Student: The target is a C_GCAxxG_C_C family protein from a Candidatus Bathyarchaeota archaeon, possibly just one domain of it.

Target sequence: MIERDQKRFNCCESTIIKVNEKHPLKGFGTGVMRAASNMGGGGAGWGSICGAVSGGVMAFGLAMGTNGNEAPEKFTAIRDEMREYTQEFLKAFEQEWGHINCFDLLGVDTRTPEGKAKHEENKAKGIYYCEDFVQWAADKILEIFKEKHIQSIK

The starting design is a 65-residue minibinder: NSPEEDIAFAKKLLRELPLNIEMYKEALELIPKDPKEGIRQAEVFGNMIKRSIRLLKEIKERLSQ

The predicted pose of the binder on its target:
Amino acid sequence: MIERDQKRFNCCESTIIKVNEKHPLKGFGTGVMRAASNMGGGGAGWGSICGAVSGGVMAFGLAMGTNGNEAPEKFTAIRDEMREYTQEFLKAFEQEWGHINCFDLLGVDTRTPEGKAKHEENKAKGIYYCEDFVQWAADKILEIFKEKHIQSIK
Amino acid sequence: NSPEEDIAFAKKLLRELPLNIEMYKEALELIPKDPKEGIRQAEVFGNMIKRSIRLLKEIKERLSQ
């Protein structure tokens, strides 16, 4: 995970930041990071979509997405292409890790005291794959950006 | 990947593998007591074991070339 000034960022924030560090993203800034700040723990701690996955989906949006000012045909064309490339990422992630959802990937439910305690016990033993999910996702996204010739802002 | 990168990754997988095996065994012991949770945990760590073995085989093939 990205850690700055004694603050640990979540998986979603960390994935977007890692992509942006290597491939500056058009929409990167405080607005997107405020939205990403609530995606930790599979969406506000609910255990749904993994932050590495949601951060990757958002990174494709930042790199190539629409802003609402496009003509109707261009608006549709961009969104269709963005979805196609994003689904290549999603398929690759699911093939590599077996799941998309946080609690399925972790094997624990951190909404309960017992699941939280188990998660901390696992981390203490060296069982913590969220950093691997984040790094792998960022690397895969950058690979797809290169293959598809997606331009950075620099 | 360079051979140095492959060797470093293989070492990481080899460190993780006994931990995943331990967690898998604990999941199997849980099944009689809590079948739903035991099976869920076995799937997670079973998948991680399979992934590690697959990747180690791929690295071994690359390094032998």
């Amino acid at each position: 995970m990205i850690e700055r000034d004694q603050k640990r960022f979540n998986c979603c924030e960390s994935t977007i930041i890692k992509v942006n560090e290597k491939h500056p993203l058009k929409g990167f800034g405080t607005g997107v990071m405020r939205a990403a700040s609530n995606m930790g723990g599979g969406g506000a701690g609910w255990g749904s979509i993994c932050g590495a996955v949601s951060g990757g989906v958002m990174a494709f949006g930042l790199a190539m997405g629409t802003n609402g000012n496009e003509a109707p045909e261009k608006f549709t064309a961009i969104r269709d292409e963005m979805r196609e490339y994003t689904q290549e990422f999603l398929k690759a992630f699911e093939q590599e890790w077996g799941h998309i959802n946080c609690f399925d990937l972790l094997g624990v439910d951190t909404r309960t005291p017992e699941g939280k305690a188990k998660h901390e016990e696992n981390k203490a033993k060296g069982i913590y794959y969220c950093e691997d999910f984040v790094q792998w996702a960022a690397d895969k996204i950058l690979e797809i950006f290169k293959e598809k010739h997606i331009q950075s802002i620099k | 990947n360079s051979p140095e990168e492959d060797i470093a990754f293989a070492k990481k997988l080899l460190r993780e593998l006994p931990l995943n095996i331990e967690m898998y065994k604990e999941a199997l012991e849980l099944i009689p007591k809590d079948p739903k949770e035991g099976i869920r945990q076995a799937e997670v760590f079973g998948n991680m074991i399979k992934r590690s073995i697959r990747l180690l085989k791929e690295i071994k093939e690359r390094l032998s070339q």

Where does it sit?

Tutor: All the structures and binding outcomes here come from prediction, not measurement. The site includes the target's helical residues Glu96, Trp97, Lys125, Tyr129 and Asp132, and loop residues Gly107 and Ile127. The binder's first helix lies against Ile127, with salt bridges to Lys125 and Asp132. Its second reaches Gly107, Trp97, Tyr129 and Glu96. Each mutant is built on and compared with the best design so far, the reference.

Student: What does Glu22→Trp do in the binder's first helix?

Tutor: It is predicted to impair binding. Glu22 only grazes the target's Lys125, yet with tryptophan there is no reliable placement of the binder. Losing a negative charge near that lysine may matter, as may the added bulk.

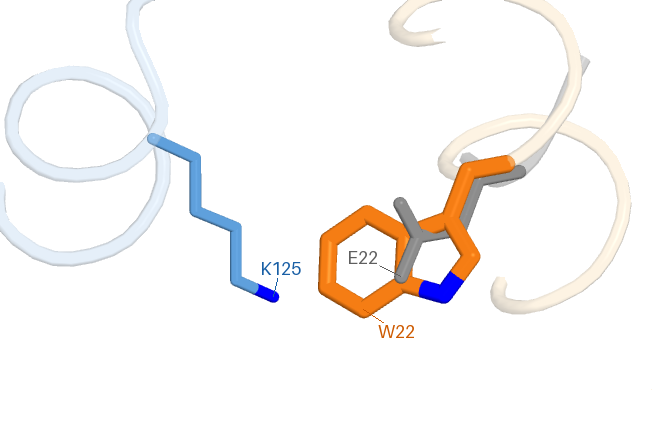
Glu22→Trp beside the target's Lys125, with the old side chain gray, the new one orange and target residues blue. The close-ups each come from a single predicted structure, whose polar contacts are dashed; some don't hold up in repeat predictions, and the text doesn't count them.

Student: And Phe45→Asn, in the second helix?

Tutor: It comes out ahead in the prediction and becomes the reference. Phe45 rests against the target's Ile127, whereas asparagine hydrogen-bonds to Tyr129. The binder's Glu16 also settles against Ile127, and its Met23 against Asn122, so a smaller side chain may let the first helix seat differently.

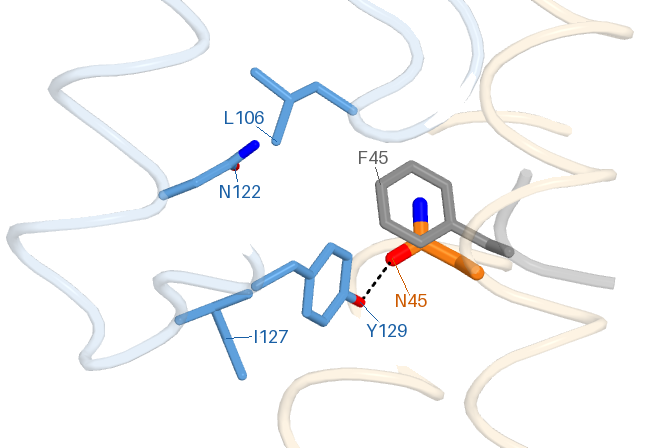
Phe45→Asn with the target's Leu106, Asn122, Ile127 and Tyr129.

Student: What about Arg40→Tyr/Arg54→His?

Tutor: Predicted binding is greatly reduced. In the reference, Arg40 lies against the target's Gly107 and Arg54 forms a salt bridge with Glu96. The mutant has no dependable pose, and either replacement could be responsible.

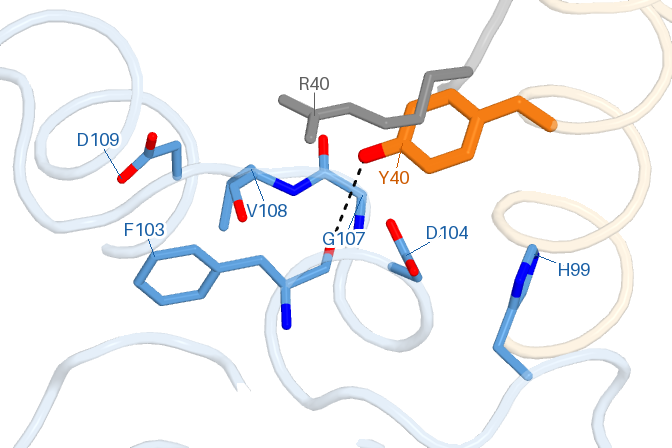
Arg40→Tyr near the target's Phe103, Asp104 and Gly107.

Student: Suppose the pair is Arg40→Tyr/Glu43→Thr.

Tutor: That scores far below the reference, with no convincing complex. Besides Arg40, it removes Glu43, which hydrogen-bonds to the target's His99. Threonine may be too short to reach, though its effect can't be separated from tyrosine's.

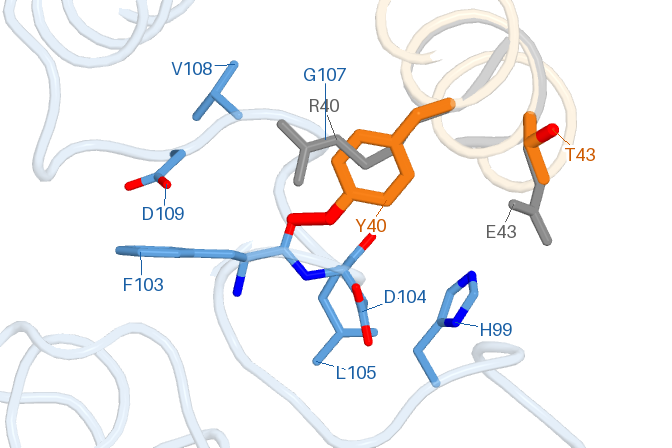
Arg40→Tyr/Glu43→Thr with the target's His99, Asp104 and Gly107.

Student: And Arg40→Ser/Glu43→Leu?

Tutor: It is expected to hurt, and the binder's position is again uncertain. Serine lacks arginine's reach toward Gly107, and leucine's side chain cannot hydrogen-bond to His99. These Arg40 mutants all carry a second replacement, so arginine's importance remains an inference.

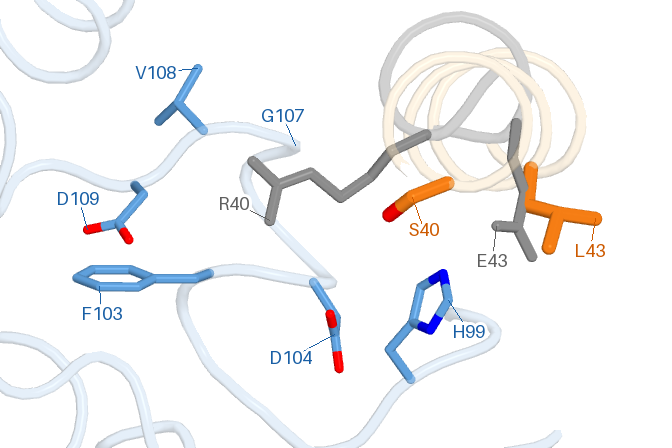
Arg40→Ser/Glu43→Leu with the target's His99, Asp104 and Gly107.

Student: How does Arg54→Lys fare?

Tutor: It falls far behind in the prediction. Arg54 pairs with the target's Glu96, and although lysine keeps the charge, no trustworthy pose emerges. Arginine's longer reach and broad, hydrogen-bonding tip may be what this position needs.

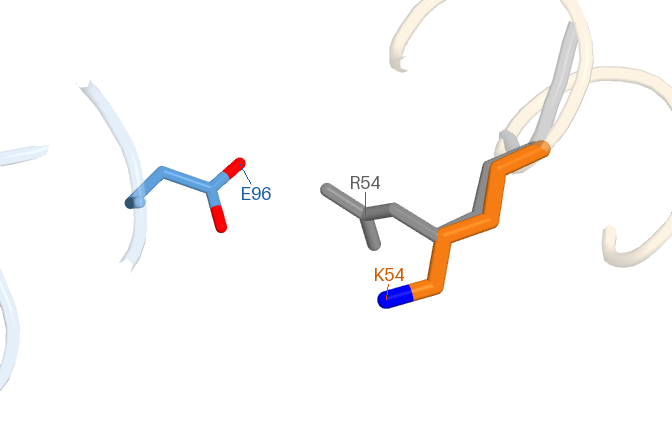
Arg54→Lys, overlaid on the reference's pose, beside the target's Glu96.

Student: What happens with Glu26→Arg?

Tutor: This is predicted to impair binding severely. Glu26, in the first helix, forms salt bridges with the target's Lys118 and Lys125, despite sitting near Glu121. The mutant can't be placed reliably, plausibly because arginine turns attraction to the lysines into repulsion.

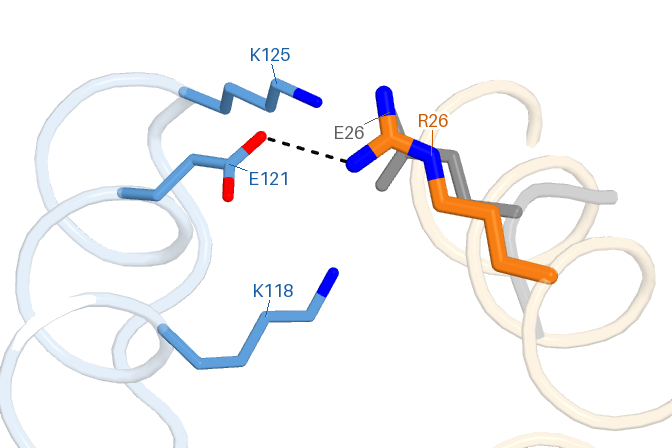
Glu26→Arg among the target's Lys118, Glu121 and Lys125.

Student: And Val44→Trp/Met48→Trp?

Tutor: Predicted binding drops sharply. Val44 nestles against the target's Leu105, Leu106, Gly107 and Tyr129, while Met48 touches Trp97 and Tyr129. Two tryptophans may overfill this space, but without a settled pose that is only a guess.

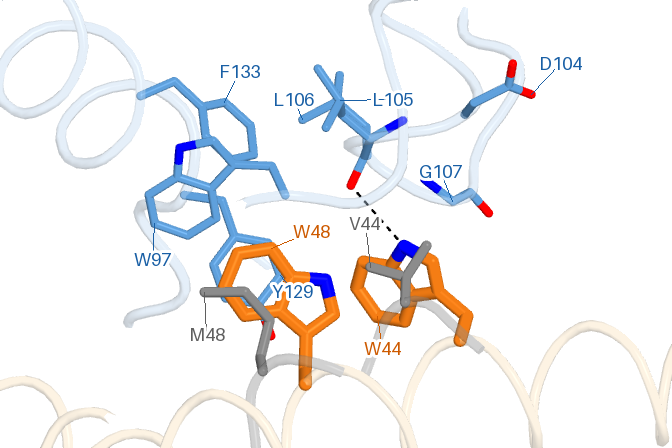
Val44→Trp/Met48→Trp with the target's Trp97, Leu105, Leu106, Gly107 and Tyr129.

Student: What of Lys12→Arg/Glu22→Lys?

Tutor: It scores well below the reference and has no clear pose. In the reference, Lys12 pairs with the target's Asp132, and Glu22 now pairs with Lys125. The charge reversal at 22 is the likelier culprit, though neither replacement is isolated.

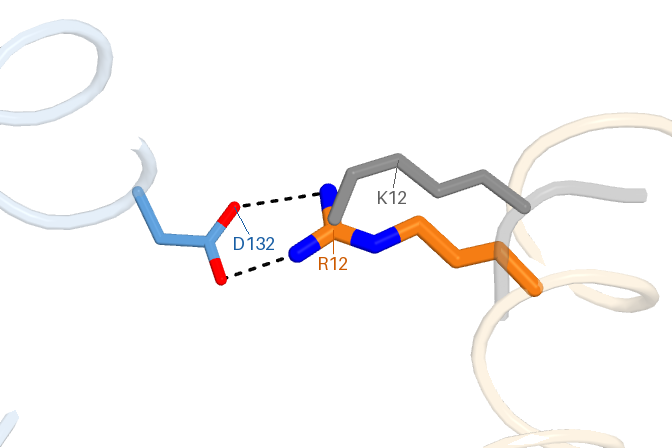
Lys12→Arg beside the target's Asp132.

Student: Does Leu19→Trp change anything?

Tutor: It is expected to hurt badly. Leu19 makes nonpolar contact with the target's Ile127, while the tryptophan mutant finds no reliable fit. The large ring may be too bulky there.

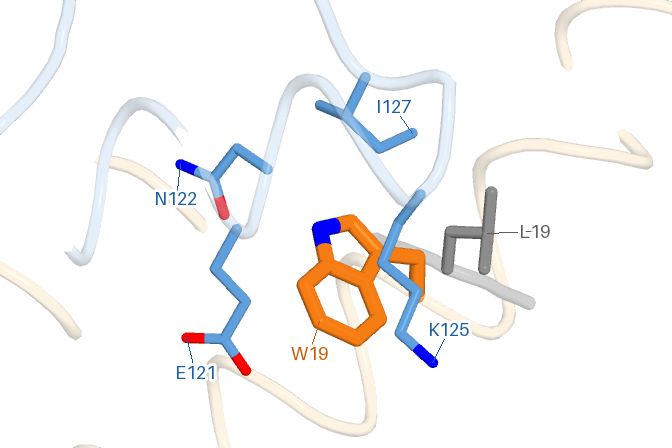
Leu19→Trp near the target's Asn122, Lys125 and Ile127.

Student: And Glu16→Ser/Asn20→Pro?

Tutor: The prediction puts it far behind, with the pose unresolved. Glu16 leans on the target's Ile127, and Asn20 hydrogen-bonds to Tyr129. Proline cannot make that side-chain bond and tends to disrupt helices, but serine could contribute too.

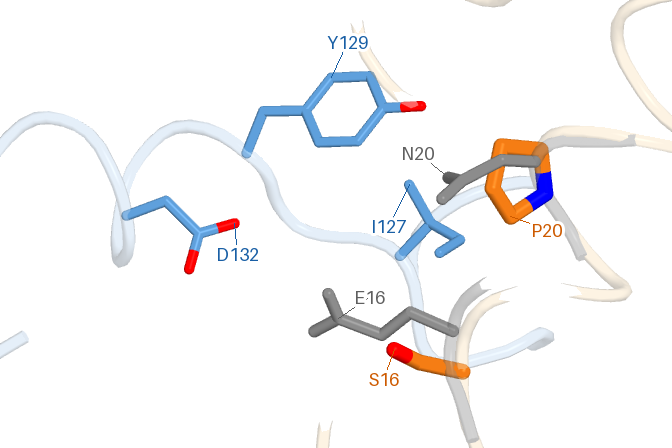
Glu16→Ser/Asn20→Pro, overlaid on the reference's pose, with the target's Ile127, Tyr129 and Asp132.

Student: How about Leu19→Ala/Glu43→Arg?

Tutor: Predicted binding is much reduced, and no firm pose remains. Alanine offers the target's Ile127 less surface than leucine does, and arginine replaces His99's acidic partner with a positive charge. Either could be costly.

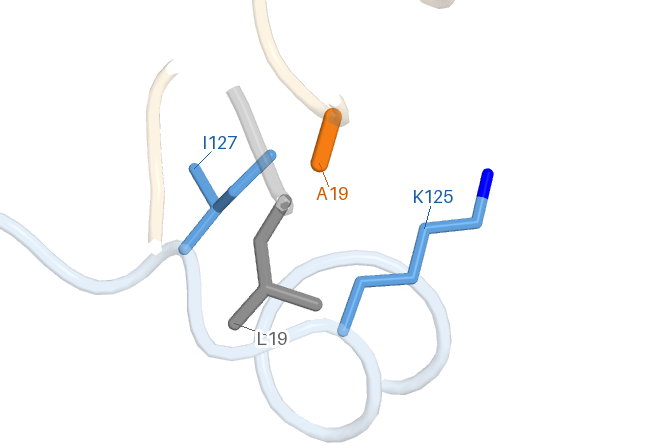
Leu19→Ala near the target's Lys125 and Ile127.

Student: And Leu19→Ile/Glu43→Leu?

Tutor: This scores below the reference. Ile19 keeps the contact with the target's Ile127 and adds Lys125, but Leu43 loses the His99 hydrogen bond and finds no lasting partner. The binder's Val44 also parts from Leu106 and Tyr129, and its Asn45 from Tyr129.

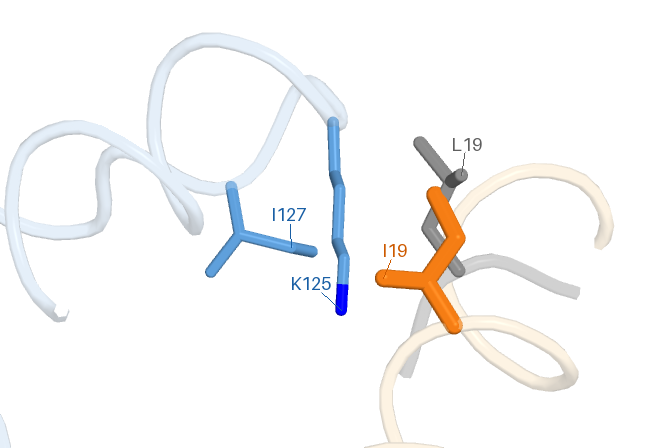
Leu19→Ile, from the Glu43→Leu mutant, with the target's Lys125 and Ile127.

Student: What about Leu19→Ile/Glu43→Asp?

Tutor: It is predicted to improve binding, and both replacements enter the reference. Ile19 again touches the target's Lys125 and Ile127, while Asp43 keeps the hydrogen bond to His99. Only position 43 differs from the previous mutant, so aspartate suits it better than leucine, probably through that bond. The binder's Asn45 loses its bond to Tyr129 here too, so that one seems dispensable.

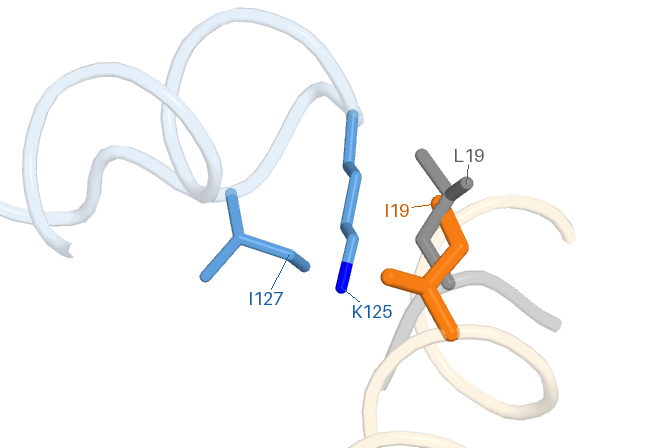
Leu19→Ile, from the Glu43→Asp mutant, with the target's Lys125 and Ile127.

Student: And Asp43→Ile/Met48→Tyr?

Tutor: Predicted binding is essentially unchanged, so the reference stays. Ile43 gives up the hydrogen bond and merely brushes the target's His99. Tyr48 keeps methionine's contacts with Trp97 and Tyr129 and adds a hydrogen bond to Leu105's backbone, while the binder's Arg40 and Gln41 bond to Gly107's backbone. Gains and losses may cancel.

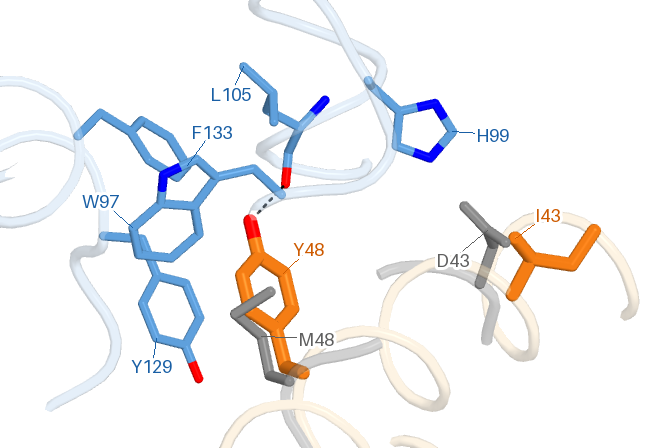
Asp43→Ile/Met48→Tyr with the target's Trp97, His99, Leu105 and Tyr129.

Student: What does Met23→Phe/Gln41→Glu do?

Tutor: It comes out far behind in the prediction, without a credible pose. Met23 lies against the target's Asn122 and Ile127, and Gln41 only skims Gly107 and Lys118. A rigid ring may fit poorly at 23, but the new charge at 41 can't be ruled out.

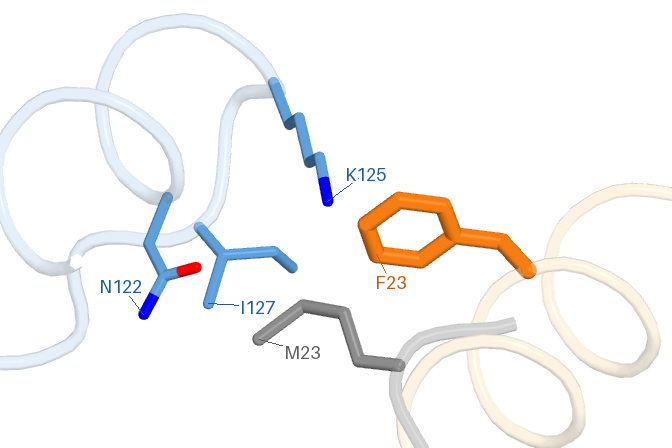
Met23→Phe, overlaid on the reference's pose, with the target's Asn122, Lys125 and Ile127.

Student: And Glu16→Ser by itself?

Tutor: That is expected to hurt substantially. In the current reference, Glu16 rests on the target's Ile127 and Tyr129 and hydrogen-bonds to the tyrosine. Serine hardly reaches Ile127, and the binder's Glu26 loses its salt bridge with Lys118. Those contacts apparently outweigh any repulsion between Glu16 and the target's nearby Asp132.

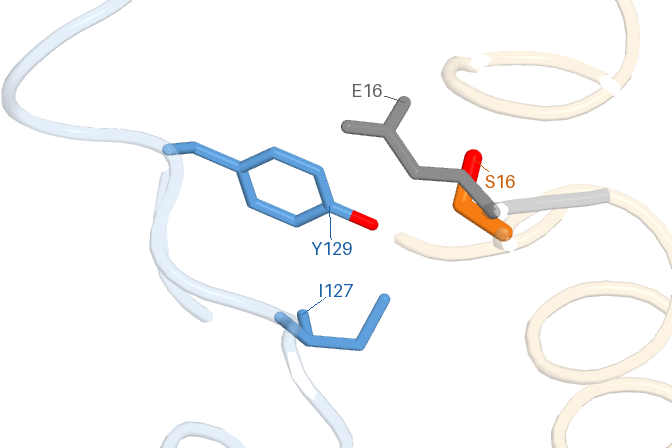
Glu16→Ser beside the target's Ile127 and Tyr129.

Student: How does Met23→Leu/Val44→Met do?

Tutor: It scores far above the reference and replaces it. Leu23 keeps the target's Ile127 but lets go of Asn122, and Met44 touches Leu106 and Gly107 just as valine does. Elsewhere, the binder's Glu22 gains a salt bridge with Lys125, and its Arg40 gains contact with Phe103. A snugger nonpolar fit is plausible, but the contacts don't fully explain so large a gain or say which replacement drives it.

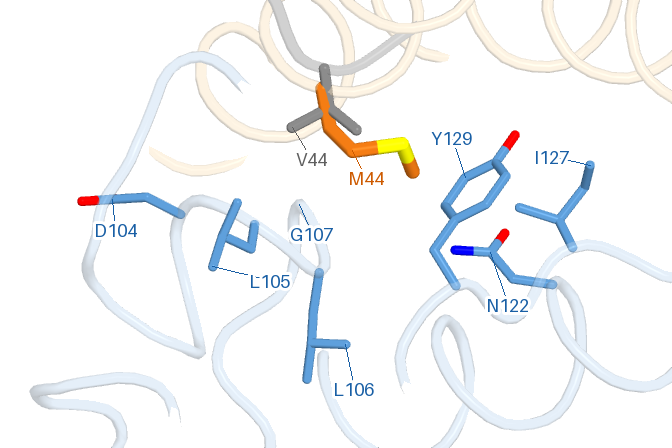
Val44→Met with the target's Leu105, Leu106, Gly107 and Tyr129.

Student: And Arg51→His/Leu55→Glu?

Tutor: Predicted binding is strongly reduced. His51 still touches the target's Trp97, but arginine's salt bridge with Glu96 becomes a hydrogen bond. Leu55 scarcely meets Glu96, whereas Glu55 puts a like charge beside it. Both replacements plausibly make this end of the helix less suited to an acidic partner.

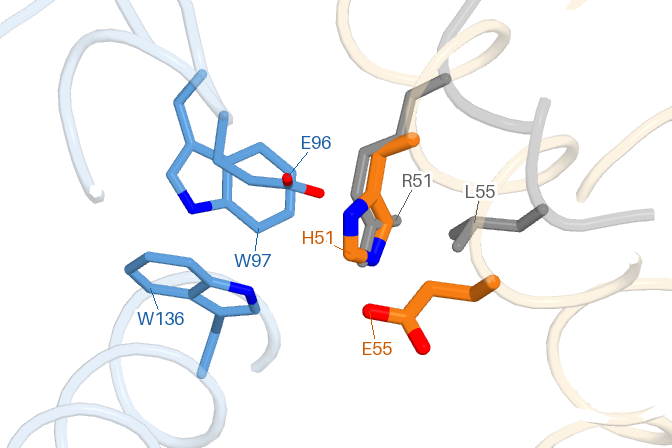
Arg51→His/Leu55→Glu with the target's Glu96, Trp97 and Trp136.

Student: Which design is best overall?

Tutor: The one carrying Leu19→Ile/Met23→Leu/Glu43→Asp/Val44→Met/Phe45→Asn. It scores far above the start, and its interface is predicted with confidence.

Final sequence: NSPEEDIAFAKKLLRELPINIELYKEALELIPKDPKEGIRQADMNGNMIKRSIRLLKEIKERLSQ

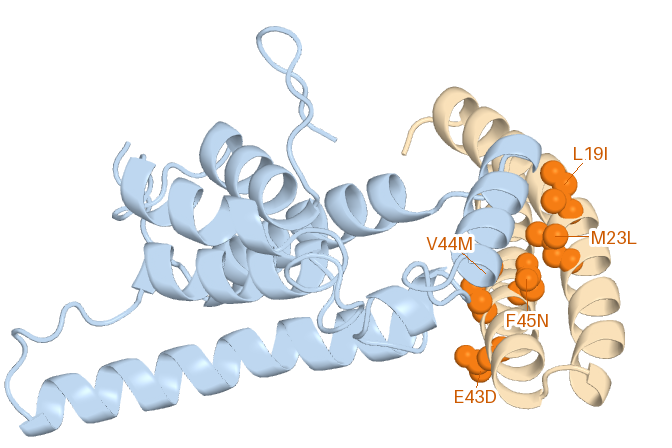
The final complex, with the target pale blue, the binder pale orange and side chains that differ from the start as orange spheres.

Student: So what does this target want from a binder?

Tutor: The predictions favor medium-sized nonpolar side chains in the middle: the binder's Ile19 and Leu23 on the target's Ile127, Met44 on Leu106 and Gly107, and Met48 on Trp97 and Tyr129. At binder position 45, asparagine is preferred to phenylalanine.

Around that core, they favor matched charges: the binder's Arg51 and Arg54 at Glu96, Arg40 at Asp104, Lys12 at Asp132, Glu22 at Lys125, and Glu26 at Lys118 and Lys125. They also favor keeping the binder's Glu16 against Ile127, Asn20 bonded to Tyr129 and Asp43 bonded to His99, although that last bond seems replaceable.

The clearest things to avoid, each predicted to hurt on its own, are tryptophan at binder position 19 or 22, serine at 16, arginine at 26 and even lysine at 54. Paired replacements argue, less firmly, against overfilling 44 and 48, proline at 20 and an acidic side chain facing the target's Glu96.